# Redesigning a minibinder against a Caulobacteraceae cyclase

Our target is a cyclase from Caulobacteraceae, possibly just one domain of it: MAKVKGNTPVYELVSEIDVKAPVATVRAILTDFASYPKWTGTARVTEEPDDRTRITYAIQVIFKDGPEKSWVFPGRLTANHPPSGLAWQLGMPGLLVIEMQYRFARANGATRVCHVVKFRGLLPAVMKSRLKRIFQPVMDRTLSDLAVRARQPSRPLRSSPRGRPEKR

We start from this 83-residue minibinder: DEDFDADLEEALEVELEKAFRKYFPGKDDKAFKKFVKNFIKALINFLKKFFNGTETSEEEQKELFEKLEKSQKKKLDDFLKEN

On the target, the site joins a helical face, including Leu122, Val126 and Arg130, to a strand running from Lys69 to Pro74 and nearby loop residues Met92 and Leu95. The binder's first helix lies against the helical face, its third meets the strand, and its second reaches both. All the structures and binding effects we will discuss are computed, not measured.

## Trial 1: L8E

The model's verdict on L8E is improved binding. In the binder's first helix, Leu8 rests against the target's Val126, Met127 and Arg130. Glutamate trades that for a salt bridge to Arg130, plausibly a better match for a positive charge. The binder also repositions: its Asp5 lets go of Arg130, and its Glu2 pairs with the target's Arg133. We keep L8E in the working design.

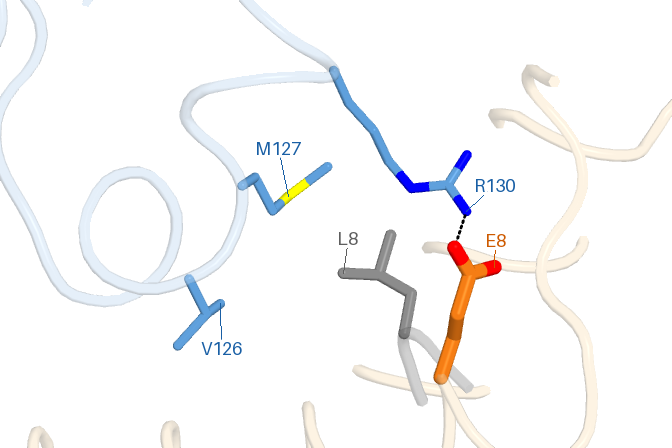
L8E beside target Val126, Met127 and Arg130, with the old side chain gray, the new one orange and target residues blue. Here and below, any dashes link polar atoms that lie close in one sampled model; the discussion ignores those that don't recur across predictions.

## Trial 2: D1N/Y23L/F65W

D1N/Y23L/F65W brings a predicted gain in affinity. In the third helix, Phe65 contacts the target's Phe73 and Pro74. The larger tryptophan also reaches target Gly91 and Met92 and hydrogen-bonds to the backbone of Val72. The binder's Asn1 and Leu23 make little or no contact, so tryptophan is the likeliest contributor, though it is not tested alone. All three carry forward.

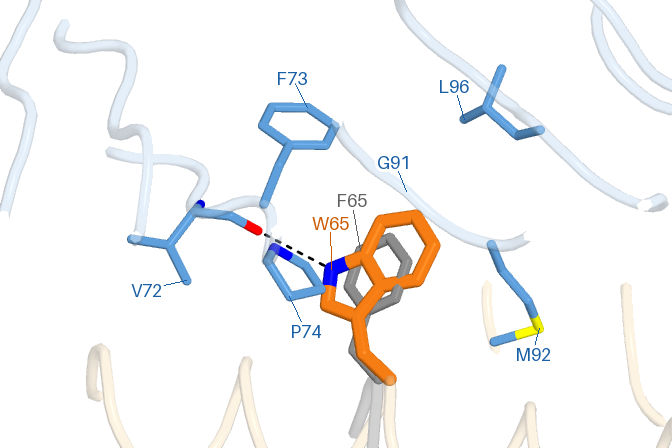
F65W among target Val72, Phe73, Pro74, Gly91, Met92 and Leu96.

## Trial 3: E13L/E69R

E13L/E69R strengthens modelled binding. Binder position 13, in the first helix, stays clear of the target, while position 69, in the third, lies against the target's Met92 before and after. These contacts do not explain the gain, although losing two negative charges might suit an acidic binder. Both substitutions stay.

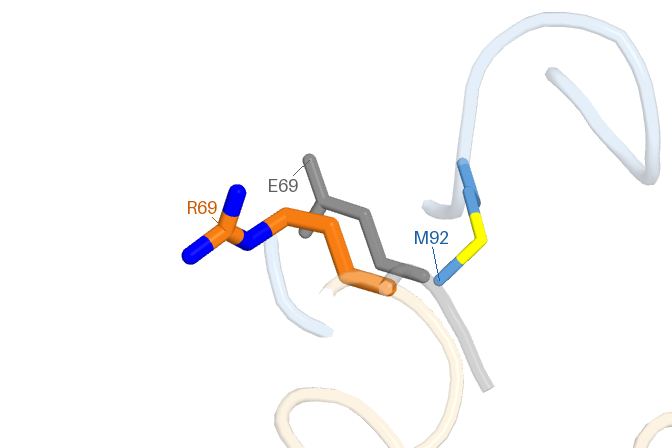
E69R next to target Met92.

## Trial 4: F4W/L16E/E58D

If we apply F4W/L16E/E58D, binding is expected to go down. Tryptophan in the binder's opening loop adds target Val126 to its Met127 contact, and Asp58 preserves the salt bridge to target Arg44. Glu16, however, puts a charge where leucine met the target's greasy Leu122, a possible cost. The binder moves, and its Glu8 loses Arg130. We discard the set.

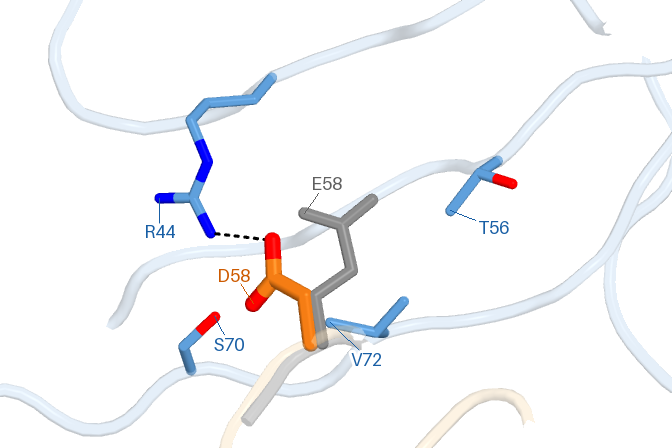
E58D near target Arg44, Thr56, Ser70 and Val72.

## Trial 5: A19Y/F51Q

With A19Y/F51Q, much of the predicted affinity is lost. Tyr19 reaches the target's Leu122, which alanine only grazes. But in the second helix, Phe51 nestles against target Trp71, Met127 and Arg130, and glutamine merely brushes them. Replacing a broad aromatic ring with a polar amide probably leaves that surface poorly covered. Neither substitution is kept.

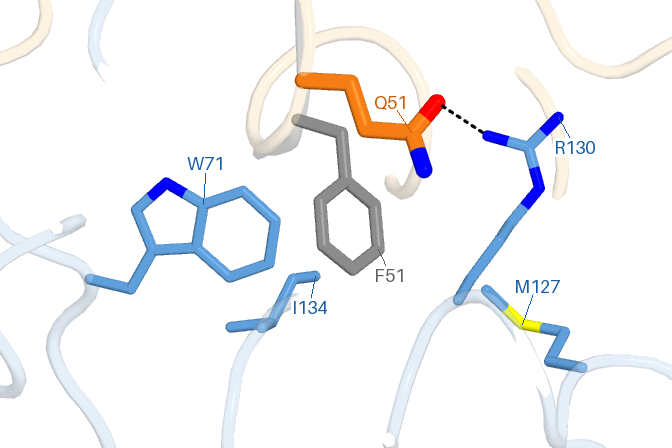
F51Q with target Trp71, Met127, Arg130 and Ile134.

## Trial 6: L12S/L16F/F50L

For L12S/L16F/F50L, the model reports severely impaired binding. Ser12 gives up leucine's contacts with target Leu123 and Val126 for a hydrogen bond to the backbone of Ala125. Phe16 still meets target Leu122, while Leu50 holds target Trp71 but loses Phe73. The binder settles differently, and thinner hydrophobic packing in two helices is a reasonable explanation. The working design stands.

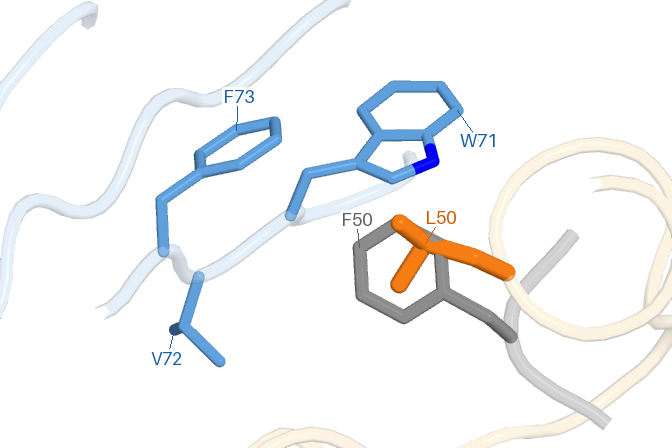
F50L alongside target Trp71, Val72 and Phe73.

## Trial 7: F39Y/F51Q

F39Y/F51Q gives a large predicted loss of affinity. Binder position 39 is away from the target with either ring. Gln51 retains the backbone hydrogen bond to target Lys69 but loses phenylalanine's packing. F51Q has now appeared in two steep declines with different partners, which points to the missing ring. We drop both substitutions.

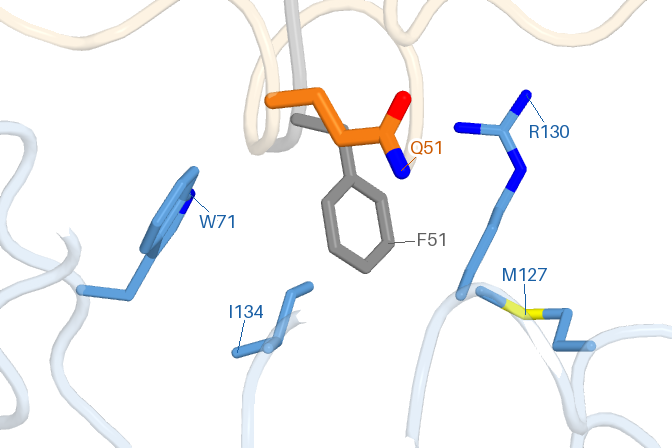
F51Q facing target Trp71, Met127, Arg130 and Ile134.

## Trial 8: E2D/E58A/K62A

E2D/E58A/K62A weakens computed binding. The shorter Asp2 no longer forms salt bridges with target Arg130 and Arg133. In the third helix, the alanines remove the bridges from binder Glu58 to target Arg44 and from binder Lys62 to target Glu48, along with nearby packing. Lost reach could matter at any of these positions, and none of the substitutions is retained.

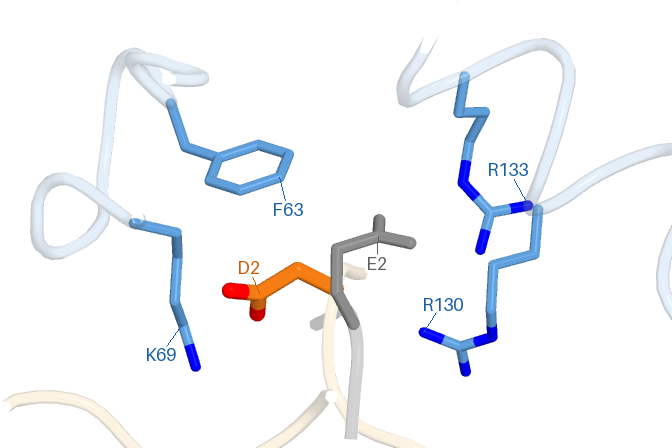
E2D near target Phe63, Lys69, Arg130 and Arg133.

## Trial 9: N1D/L16I/R69V

If N1D/L16I/R69V goes in, predicted binding goes down. Asp1 only skims the target's arginines, Ile16 still contacts target Leu122, and Val69 still contacts target Met92. Elsewhere, binder Glu2 and Phe51 loosen their hold on Arg130. The contacts offer no clear cause, though isoleucine and valine, branched near the backbone, suit helices less well. We leave these out.

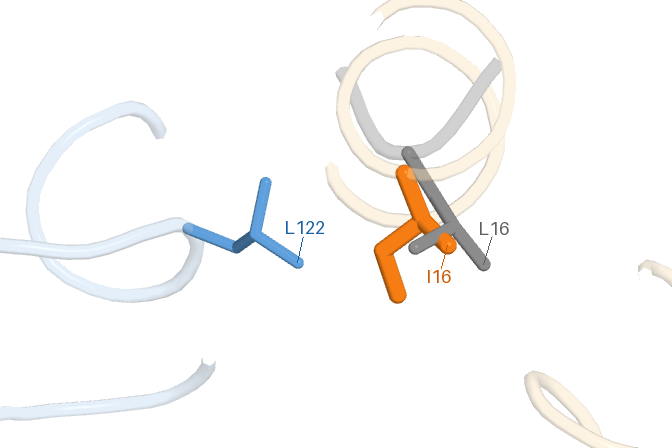
L16I against target Leu122.

## Trial 10: E8F/A11G/Q61G

As a result of E8F/A11G/Q61G, modelled affinity falls sharply. Phe8 exchanges the salt bridge for packing against target Trp71, Met127 and Arg130. Gly11 loses target Val126, and Gly61 loses glutamine's hydrogen bonds to the backbone of target Ser70 and Val72. The binder is displaced, and its Glu2 loses both arginines. Glycines may also loosen the helices, so we cannot separate the causes. The set is rejected.

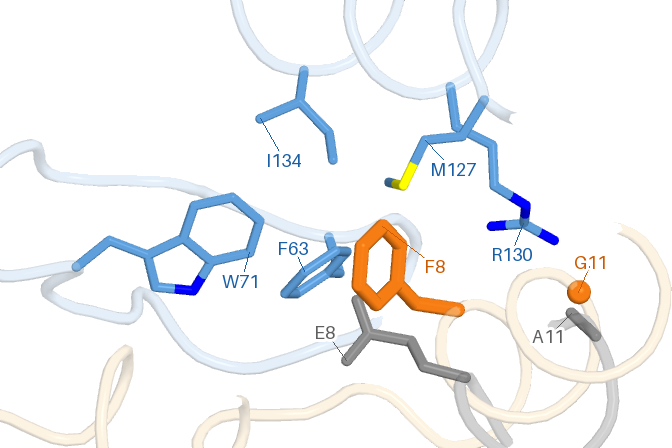
E8F and A11G near target Phe63, Trp71, Met127, Arg130 and Ile134, with the old binder laid onto the new pose.

## Trial 11: N52G/E58D

The model returns greatly impaired binding for N52G/E58D. Binder position 52, at the end of the second helix, only grazes target Lys69 either way. Asp58 still meets target Val72, but this time loses Arg44, and binder Glu2 loses its salt bridges too. A shorter acid and a more flexible backbone may both contribute. We keep neither.

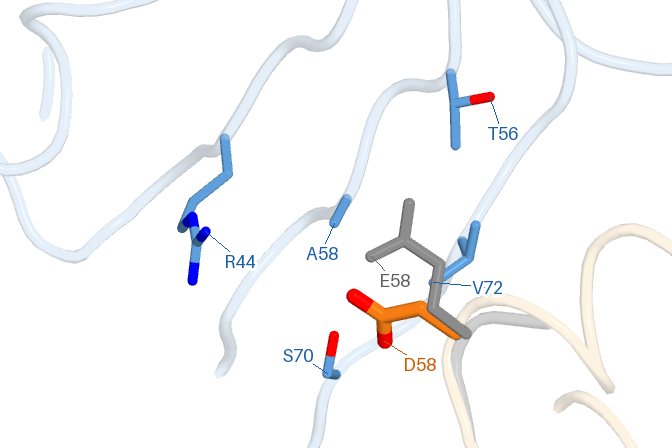
E58D with target Arg44, Thr56, Ala58, Ser70 and Val72.

## Trial 12: A19Y

A19Y alone yields a predicted affinity loss. The first-helix tyrosine makes fuller contact with target Leu122 than alanine does, so the contacts do not account for this result. The decline is milder than with A19Y/F51Q, again implicating Gln51 there. The working design is unchanged.

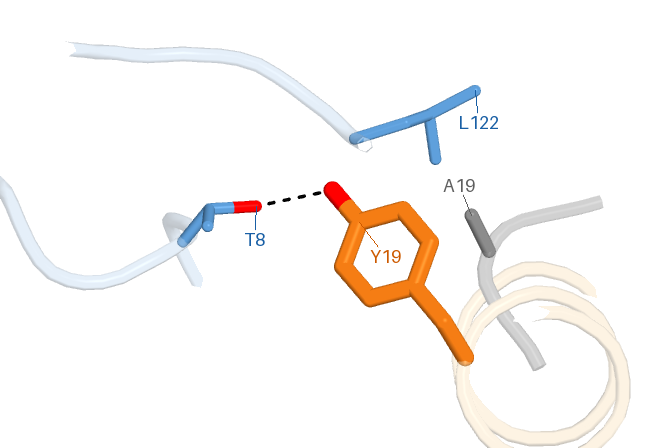
A19Y near target Thr8 and Leu122.

## Trial 13: A19Y/L43V/K62L

A19Y/L43V/K62L strengthens predicted binding. Tyr19 now reaches target Val4 as well as Leu122, and Val43 maintains the contact with target Leu95. Leu62 gives up lysine's salt bridge to target Glu48 but spreads from Thr56 onto Val72 and Pro74, a largely nonpolar patch that should suit it. Since tyrosine alone fares worse, the gain appears to need one or both partners. All three join the working design.

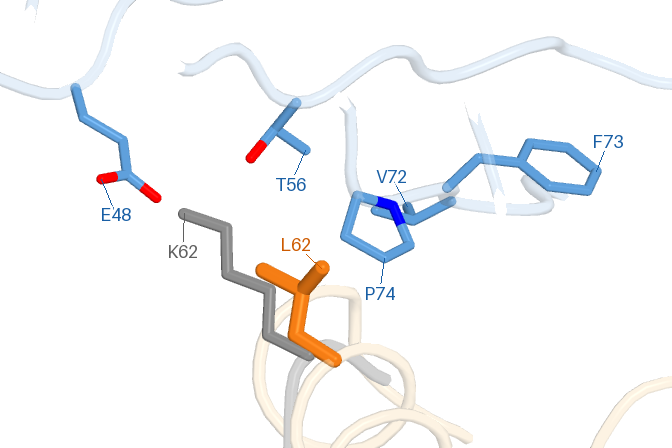
K62L among target Glu48, Thr56, Val72, Phe73 and Pro74.

## Trial 14: F4M/L62A/L68V

With F4M/L62A/L68V applied, binding is expected to drop steeply. Met4 loses phenylalanine's contact with target Met127, while Val68 still meets target Met92. Ala62 leaves the patch formed by target Thr56, Val72 and Pro74 altogether. That supports a need for bulk there, although the change at binder position 4 may share the cost. We set these aside.

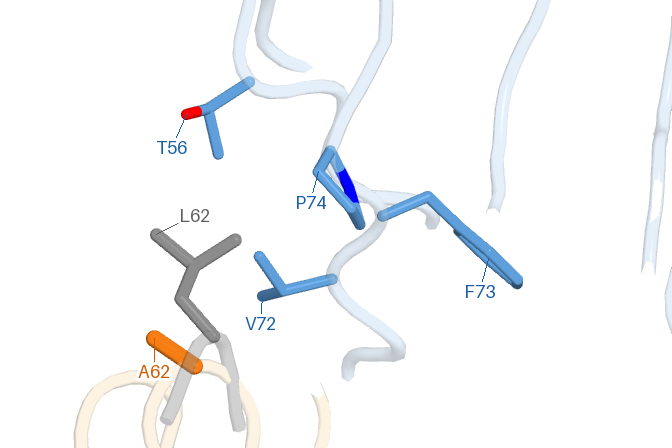
L62A beside target Thr56, Val72, Phe73 and Pro74.

## Trial 15: V14K/F51L/E58D

With V14K/F51L/E58D, computed affinity is lost. Binder position 14 stays off the target, and Asp58 keeps its bridge to target Arg44. Leu51 holds target Trp71 but gives up phenylalanine's contacts with Met127, Arg130 and Ile134, suggesting that hydrophobicity alone cannot replace the ring's reach. None carries forward.

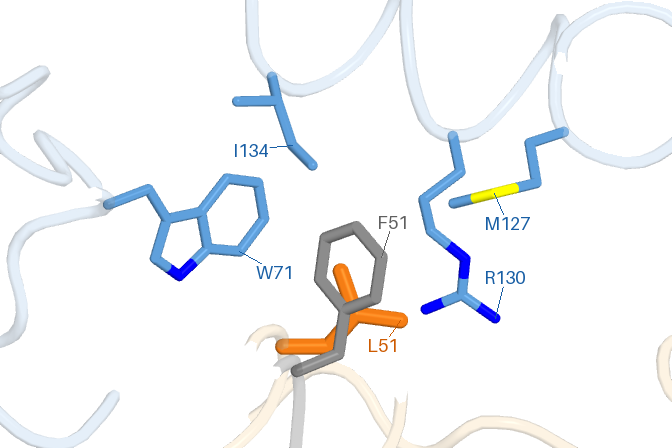
F51L with target Trp71, Met127, Arg130 and Ile134.

## The final design

Our best design comes from trial 13 and carries D1N/L8E/E13L/A19Y/Y23L/L43V/K62L/F65W/E69R. It is predicted to bind far better than the start, with a confidently modelled interface.

Its sequence is: NEDFDADEEEALLVELEKYFRKLFPGKDDKAFKKFVKNFIKAVINFLKKFFNGTETSEEEQLELWEKLRKSQKKKLDDFLKEN

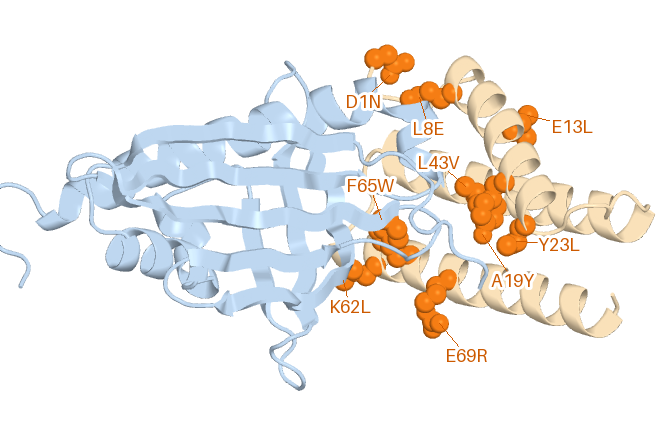
The whole final complex, with the target pale blue, the binder pale orange and side chains that differ from the start as orange spheres.

## What this target wants

The predictions favor a hydrophobic center, with binder Phe50 against the target's Trp71 and Phe73, and Phe51 spanning from Trp71 to the helical face. Binder Leu12 and Leu16 cover that face's nonpolar side chains. Along the target's strand, the favored binder has leucine at 62, tryptophan at 65 and Gln61 hydrogen-bonding to the backbone. At the edges, binder glutamates at 2, 8 and 58 meet the target's Arg133, Arg130 and Arg44, respectively.

The predictions disfavor sets that shrink the central aromatics, put polar residues at binder positions 12 or 16, shorten those glutamates, strip position 62 to alanine or introduce helical glycines. Most of this evidence comes from combined substitutions, and Tyr19 reminds us that added contact need not improve predicted binding.